# Editing a nanobody against acetolactate synthase

Target, acetolactate synthase from a Planctomycetota bacterium (possibly a single domain): MTMMHTITVVLDAQAATIQRLLGVVRRRGFELMRLDVSRTCSDGLFQARLRVRGSRRAETLIRQIANIVEVQQVALIQAASIRAA

Starting nanobody (VHH): QVQLVESVGGLVQPGDSLRLSCAASGPISSYSVMAWFRQVPGKEREFVSHIWGDVGTDYADSVEGRFTISRDSAKRTVYLQMNTLAPEDTAAYYCAAFRNAKPFYANPRYASSWGQGTLVTVSS

Predicted structure:
Amino acid sequence: MTMMHTITVVLDAQAATIQRLLGVVRRRGFELMRLDVSRTCSDGLFQARLRVRGSRRAETLIRQIANIVEVQQVALIQAASIRAA
Amino acid sequence: QVQLVESVGGLVQPGDSLRLSCAASGPISSYSVMAWFRQVPGKEREFVSHIWGDVGTDYADSVEGRFTISRDSAKRTVYLQMNTLAPEDTAAYYCAAFRNAKPFYANPRYASSWGQGTLVTVSS
Repeated sequence: MTMMHTITVVLDAQAATIQRLLGVVRRRGFELMRLDVSRTCSDGLFQARLRVRGSRRAETLIRQIANIVEVQQVALIQAASIRAA
Repeated sequence: QVQLVESVGGLVQPGDSLRLSCAASGPISSYSVMAWFRQVPGKEREFVSHIWGDVGTDYADSVEGRFTISRDSAKRTVYLQMNTLAPEDTAAYYCAAFRNAKPFYANPRYASSWGQGTLVTVSS
């Protein structure tokens, strides 16, 4: 079943951190539908909100994102199943 | 175990604003993620918003842009500022605390503590 997932990631505002994040999404077989990134004002961090689509378990993706050294936190928001556009 | 007490809700008119608070007592150092959920009778609890520290926030699509979650500097009270309220926002609102974890899952089944809920009614 194809699901839409919303993921929020707080990560260091350094180098190619966003590209590394997106690489994990692609390697885990998820399609990126939306990406919003903002710099936080207090700690040199990015907050990235991702909307991704896929049929694989999002928990596996989340664990891989959590393993990125520059990632401070990752949250999975439970998404509704998608059967039609 | 942390204990959560929500503020009194209310009856408001469409377009009004309301601010809910959730005061935590007990061993709060183990609960860095706080969240708001809401429930309409006959439906499951649905995610509204969560906050991790001072900077990690997210919102359900239905409330983004209208609701704001925040936390006081002592991290004992979490607020939900609800602007531009509409009748579909009528629900029992629940504060929830989640144990420190990486990653975090915003699912009711993983909450460690719940407030007793507070009713917000937006008249039509």

The site spans a set of target strands and a helix. The binder's CDR3 pairs backbone to backbone with V74 and L76 of the target and reaches the helix at E59, I62 and A66. CDR2 lies against the target's T8, V10 and Q47, while the binder's acidic D58, D61 and E64 meet the target's R49 and R51. Each chain is numbered sequentially, with no antibody numbering scheme.

All structures and binding outcomes here come from computed models, with nothing measured. Each round edits the reference, meaning the best design so far, and is compared with it.

## Round 1: A106->S / N107->S

Could A106->S / N107->S weaken the interaction? Unlikely; predicted binding stays similar. In CDR3, S106 keeps alanine's backbone hydrogen bond with the target's L76 and its packing on I77. The shorter S107 gives up asparagine's hydrogen bond to the target's Q78, which suggests that this bond is dispensable. The starting design remains the reference.

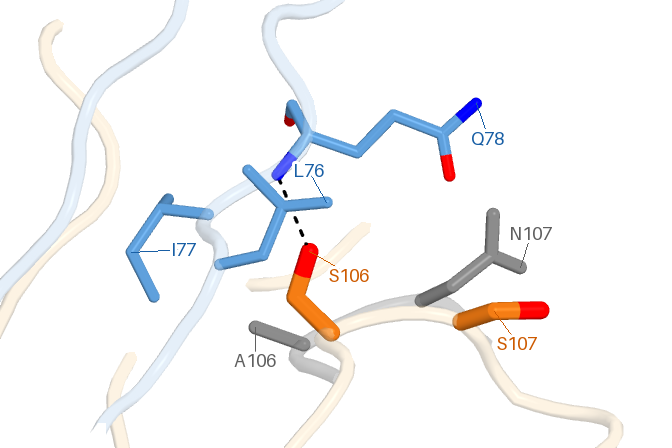
A106->S / N107->S beside target L76, I77 and Q78, with old side chains gray, new ones orange and target residues blue. In every panel, a dashed line is a polar contact in that particular model; the description keeps to bonds found in a majority of the models.

## Round 2: D58->E / Y105->P

Is binding impaired by D58->E / Y105->P? Yes, severely, according to the prediction. In the reference, CDR2's D58 hydrogen-bonds to the target's T8 and forms a salt bridge with R49, while CDR3's Y105 rests on the target's E59 and L76. The variant cannot be placed reliably. Glutamate moves the charge outward, and proline removes the aromatic ring and restricts a backbone that pairs with the target. Either could be responsible, and neither is kept.

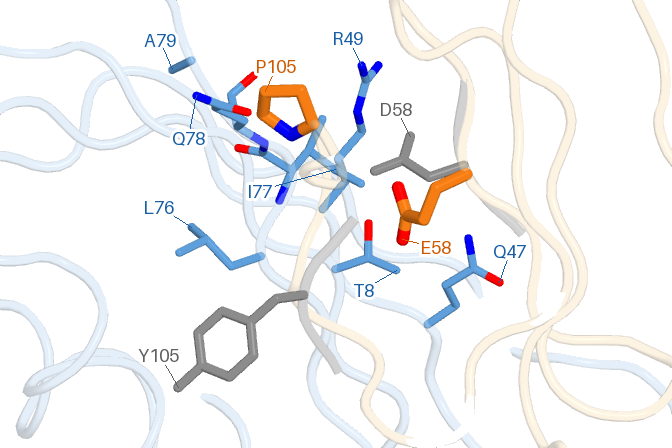
D58->E / Y105->P laid onto the reference pose, near target T8, R49 and L76.

## Round 3: A101->I / Y105->K / N107->E

Any binding penalty from A101->I / Y105->K / N107->E? Yes, a penalty is predicted. These CDR3 positions originally supply a backbone hydrogen bond to the target's Q73, ring packing on E59 and L76, and a hydrogen bond to Q78, respectively. Lysine might seem a good partner for the target's E59, but the model finds no dependable arrangement, so the cause stays open. The reference is unchanged.

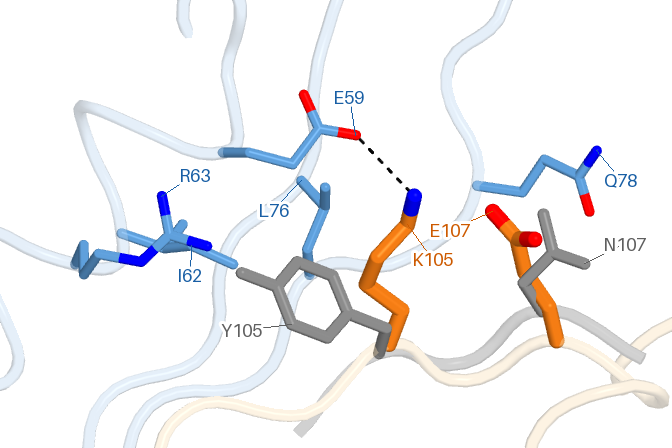
Y105->K / N107->E with target E59, I62, L76 and Q78.

## Round 4: N107->S

Does N107->S confer improved recognition of the target? No; predicted recognition is unaffected. This CDR3 residue loses its hydrogen bond to the target's Q78 and only brushes I82. Tested alone, the edit supports the reading from round 1, perhaps because water can satisfy these polar groups about as well. The reference keeps N107.

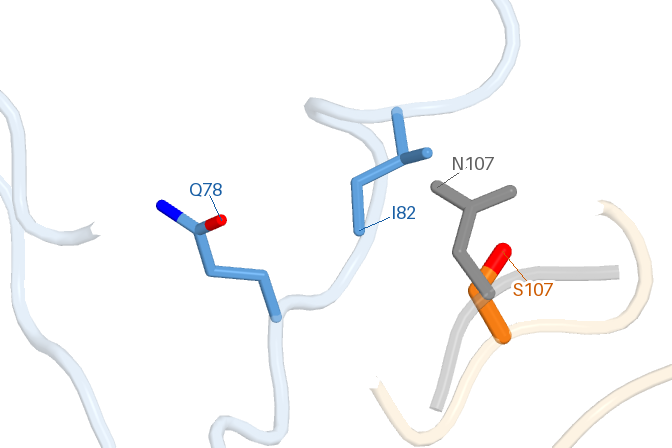
N107->S beside target Q78 and I82.

## Round 5: W52->T / G56->T / K102->D

Could W52->T / G56->T / K102->D weaken the interaction? Yes, it likely weakens it greatly. In CDR2, W52 covers the target's V10 and Q73, and G56 grazes V10 and Q47. CDR3's K102 hydrogen-bonds to the target backbone at A66 and V71. The edits remove a large ring, add bulk at a glycine and put a negative charge where backbone oxygens would favor a positive one. With no trustworthy model of the complex, their effects cannot be separated. All are dropped.

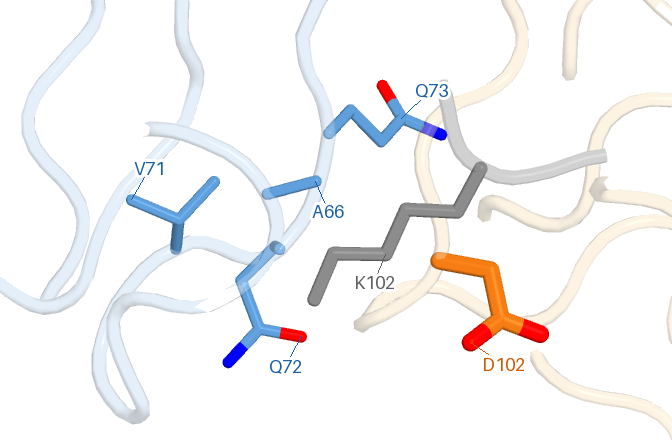
K102->D with target A66, V71, Q72 and Q73.

## Round 6: A106->V

Is binding impaired by A106->V? Not at all; the prediction is that it's enhanced. V106 retains the backbone bond with the target's L76 and the packing on I77, and extends the backbone pairing to Q78. Valine favors an extended strand and offers more nonpolar surface, which plausibly suits this stretch of CDR3. The gain comes despite binder V55 leaving the target's T40 and binder D61 losing its salt bridge with R49. This variant becomes the reference.

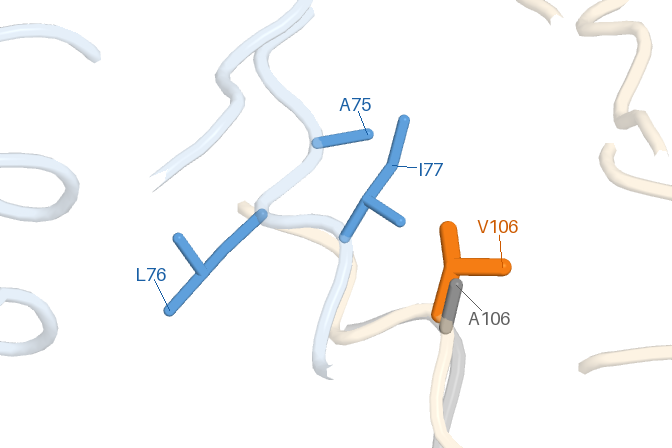
A106->V against target A75, L76 and I77.

## Round 7: K102->H

Any binding penalty from K102->H? Yes, a large one is predicted. In the reference, this CDR3 lysine lies along the target's A66, V71 and Q73 and hydrogen-bonds to the V71 backbone. The histidine variant has no reliable placement. Histidine is shorter, stiffer and mostly uncharged, so the site probably needs lysine's reach and positive tip, a reading that also fits the aspartate in round 5. K102 stays.

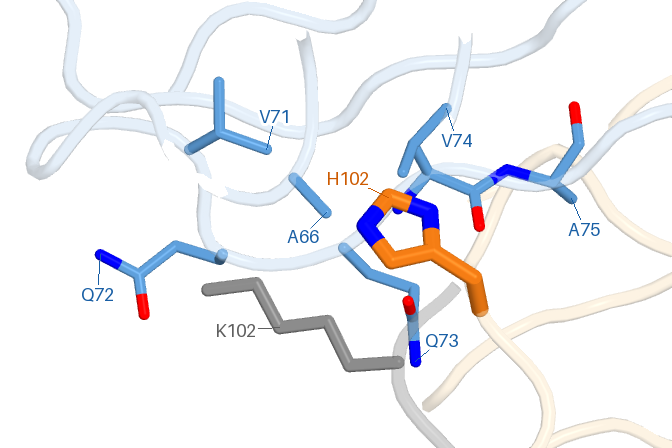
K102->H laid onto the reference pose, near target A66, V71, Q72 and Q73.

## Round 8: G56->L / Y59->D / Y105->N

Does G56->L / Y59->D / Y105->N improve recognition? No, predicted recognition worsens. CDR2 actually adds contacts: L56 settles against the target's T8, V10 and Q47, and the D59 backbone hydrogen-bonds to R49, which tyrosine only skimmed. In CDR3, however, N105 reaches just the target's L76, where tyrosine also covered E59 and I62. Binder E64 also loses its salt bridge with the target's R49. Reduced helix coverage may contribute, though no edit is isolated. None is carried forward.

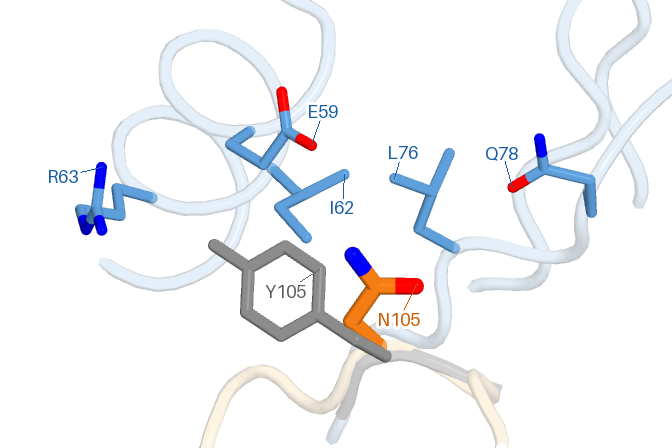
Y105->N with target E59, I62 and L76.

## Round 9: Y59->Q / F104->I

Could Y59->Q / F104->I weaken the interaction? Unlikely; it should strengthen it greatly. CDR2's Q59, like tyrosine, hardly meets the target's R49. CDR3's I104 keeps the backbone pairing with the target's V74 and L76 but loses phenylalanine's packing on Q73 and A75.

Elsewhere, the backbones of framework R45 and F47 gain hydrogen bonds to the target's Q78, and binder E64 gains a salt bridge with R34. Binder D58 and N107 lose their hydrogen bonds to the target's T8 and Q78. Strand-favoring isoleucine may let the nanobody sit differently, but the credit belongs to the pair, and both edits enter the reference.

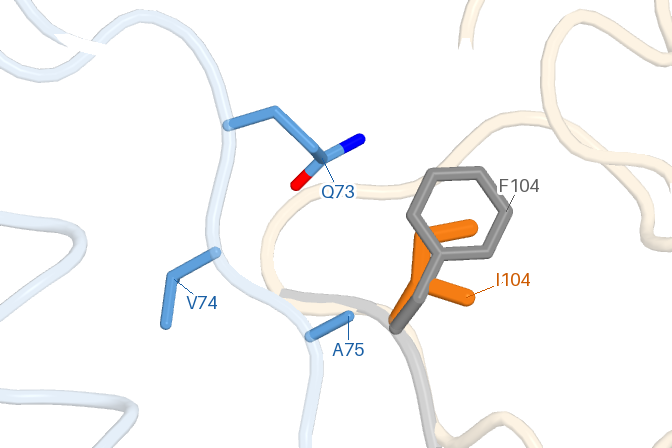
F104->I beside target Q73, V74 and A75.

## Round 10: W52->Q / I104->H

Is binding impaired by W52->Q / I104->H? Yes, the prediction shows it heavily impaired. CDR2's Q52 adds a hydrogen bond to the target's T8 and still meets V10 and Q73, but loses Q72. CDR3's H104 preserves the backbone pairing and touches the target's A75. Meanwhile, the framework bonds to the target's Q78 disappear, as does the bond from binder A101 to Q73. Both replacements are more polar, and a new hydrogen bond may be poor compensation for lost nonpolar surface. The reference stands.

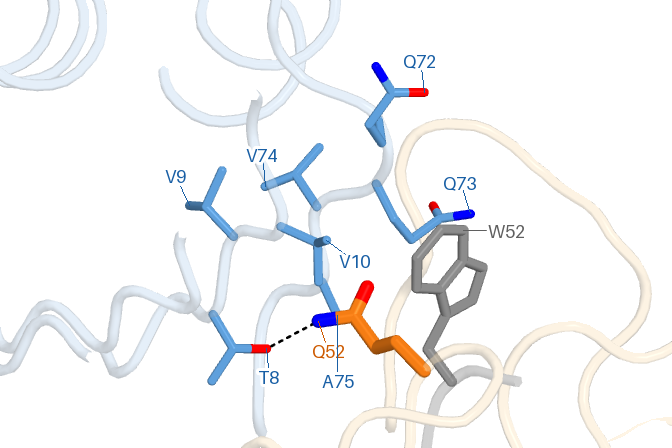
W52->Q with target T8, V10, Q72 and Q73.

## Round 11: P103->G

Any binding penalty from P103->G? Yes, the model predicts one. This CDR3 proline nestles against the target's I62 and V74, which glycine can only graze. Binder K102 gains bonds to the target backbone at I68 and V74, but the framework loses its bonds to Q78. In this background, the extra flexibility seems not to repay the lost packing. The edit is set aside.

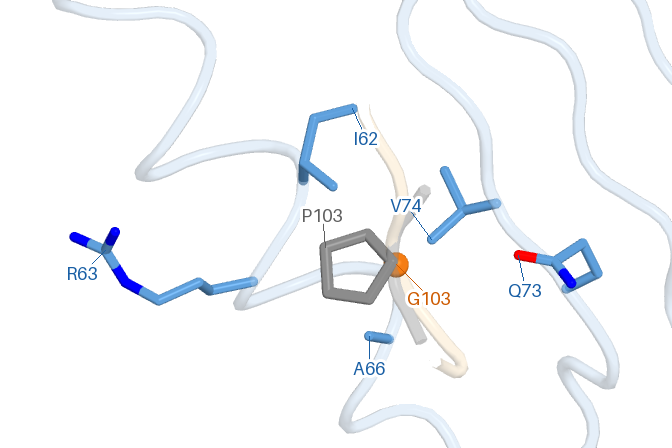
P103->G with target I62, A66 and V74.

## Round 12: Q59->G / Y105->R

Does Q59->G / Y105->R confer improved recognition? No, predicted recognition worsens sharply, and the binder's position becomes uncertain. CDR2's Q59 has little direct contact to lose, although glycine could loosen the backbone. CDR3's Y105 spans the target's E59, I62 and L76, a partly hydrophobic patch that may suit a ring better than a charged chain. The edits are confounded, and both are discarded.

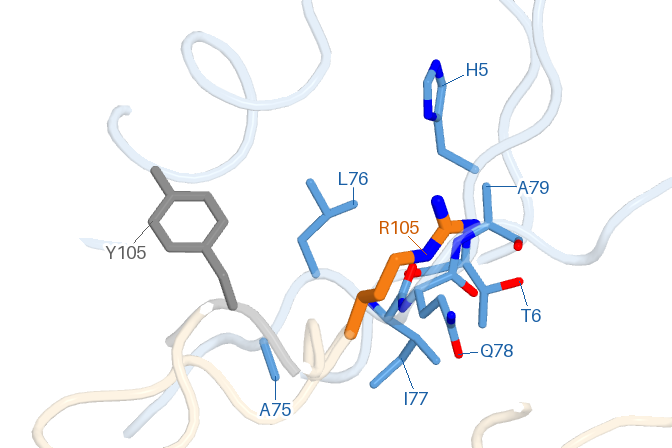
Y105->R laid onto the reference pose, near target L76, I77 and Q78.

## Round 13: V33->T

Could V33->T weaken the interaction? Unlikely; it should stay similar. CDR1's valine only grazes the target's Q73, and the similarly sized threonine makes no lasting contact. Binder D58 and N107 recover hydrogen bonds to the target's T8 and Q78 while the framework loses its own to Q78, apparently an even trade. The reference is unchanged.

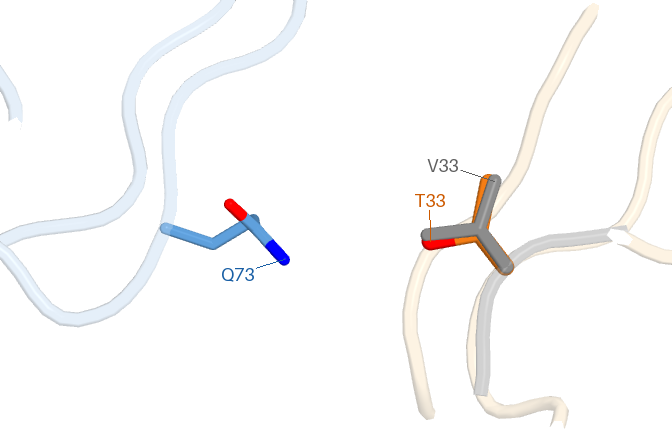
V33->T near target Q73.

## Round 14: D58->G

Is binding impaired by D58->G? Yes, it is predicted to be. This CDR2 aspartate sits against the target's T8 and forms a salt bridge with R49, and glycine does neither. Binder F47 also loses its backbone bond to the target's Q78, though binder H50 gains contact with I77. The single edit suggests that a short acidic side chain is valuable here. D58 stays.

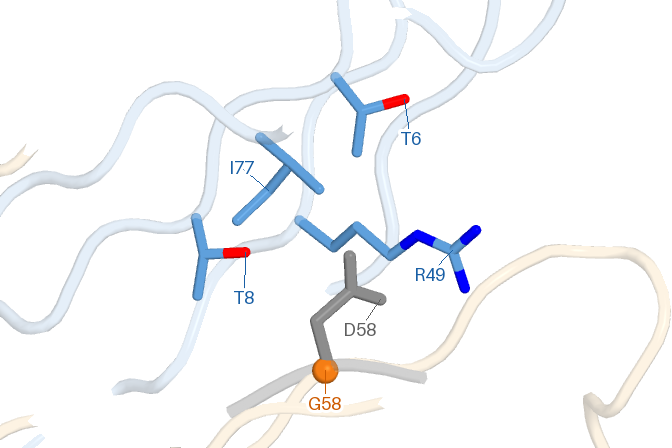
D58->G with target T6, T8, R49 and I77.

## Round 15: G56->R

Any binding penalty from G56->R? Yes, a penalty is expected. In CDR2, arginine gains a salt bridge with the target's D43 and packs against V10 and L45, but glycine's backbone hydrogen bond to Q47 is lost. So is the salt bridge from binder E64 to the target's R34. The new contacts alone do not explain the result. The loop may need a shape that glycine adopts most easily, which would also fit the threonine and leucine variants. G56 stays.

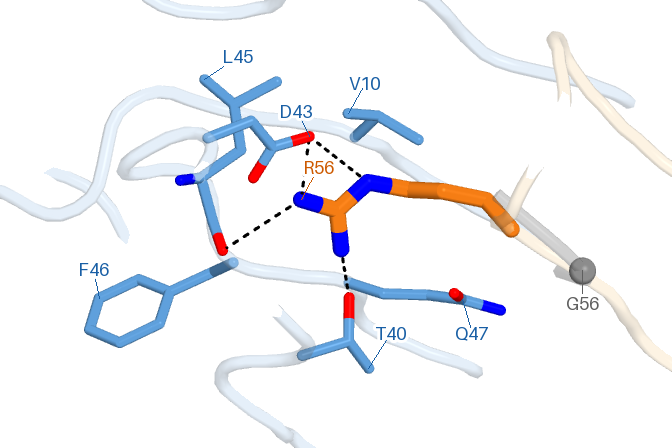
G56->R with target V10, D43, L45 and Q47.

## Round 16: D58->Y / P103->T

Does D58->Y / P103->T improve recognition? No, it worsens in the prediction. CDR2's Y58 spreads over the target's T6, T8 and I77 but gives up the salt bridge with R49. CDR3's T103 keeps proline's contacts with the target's I62 and V74, while the framework bonds to Q78 are lost. The missing charge is a plausible cause, in line with round 14, though threonine may contribute. Neither edit is kept.

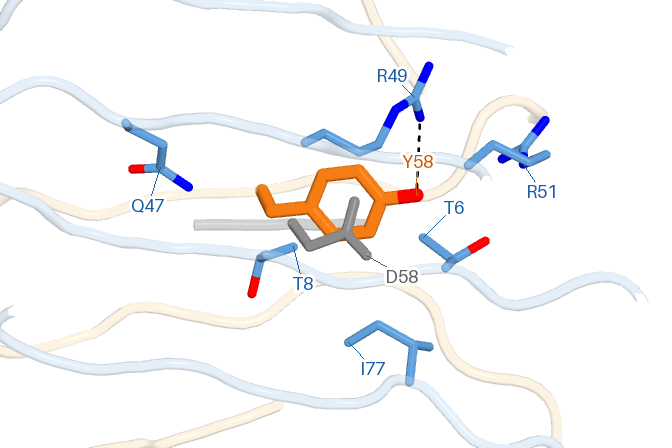
D58->Y with target T6, T8, R49 and I77.

## Round 17: V33->T / W52->Y / P103->G

Could V33->T / W52->Y / P103->G weaken the interaction? Unlikely; it should strengthen it. CDR1's T33 now hydrogen-bonds to the target's Q73, and CDR2's Y52 preserves tryptophan's packing on V10, Q72 and Q73. CDR3's G103 again only grazes the target's I62 and V74, while binder K102 gains bonds to the backbone at I68 and V74. Binder A101 loses its bond to the target's Q73, but this time the framework bonds to Q78 survive.

Alone, V33->T is neutral and P103->G is unfavorable in the predictions, and W52->Y is untested. The smaller ring may let the loops settle together, but the gain can only be assigned to the combination, which becomes the reference.

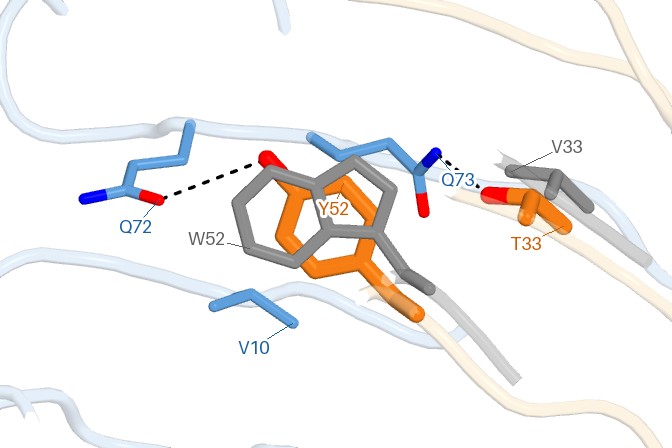
W52->Y / V33->T with target V10, Q72 and Q73.

## The resulting design

The round 17 design is the best overall, with a confidently modelled interface and predicted binding far better than at the start. It carries V33->T / W52->Y / Y59->Q / P103->G / F104->I / A106->V.

Final nanobody: QVQLVESVGGLVQPGDSLRLSCAASGPISSYSTMAWFRQVPGKEREFVSHIYGDVGTDQADSVEGRFTISRDSAKRTVYLQMNTLAPEDTAAYYCAAFRNAKGIYVNPRYASSWGQGTLVTVSS

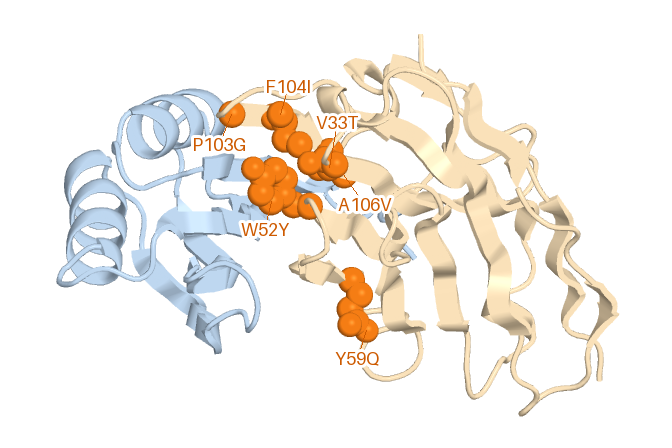
The final complex, with the target pale blue, the binder pale orange and side chains that differ from the start as orange spheres.

## What this target wants

The predictions favor a CDR3 that pairs like a strand with the target's V74, L76 and Q78. Branched nonpolar side chains suit binder positions 104 and 106, with direct evidence for V106 and shared evidence for I104. Keep lysine at 102 to reach the target backbone around A66, I68 and V71. Tyrosine at 105 covers the target's E59, I62 and L76, and every variant replacing it fares worse, though always alongside other edits.

In CDR2, the models favor an aromatic ring at 52 over the target's V10 and Q73, glycine at 56, and aspartate at 58 facing R49. Framework acids D61 and E64 complement the target's arginines, though they are never edited. Binder position 107 tolerates serine, while T33 and G103 are favored only in combination with Y52.

The predictions argue against shortening K102, removing the charge at 58, adding bulk at 56, or trading the rings at 52 and 105 for polar or charged side chains. A new hydrogen bond or salt bridge is no assurance of better predicted binding if the rest of the interface loses contacts.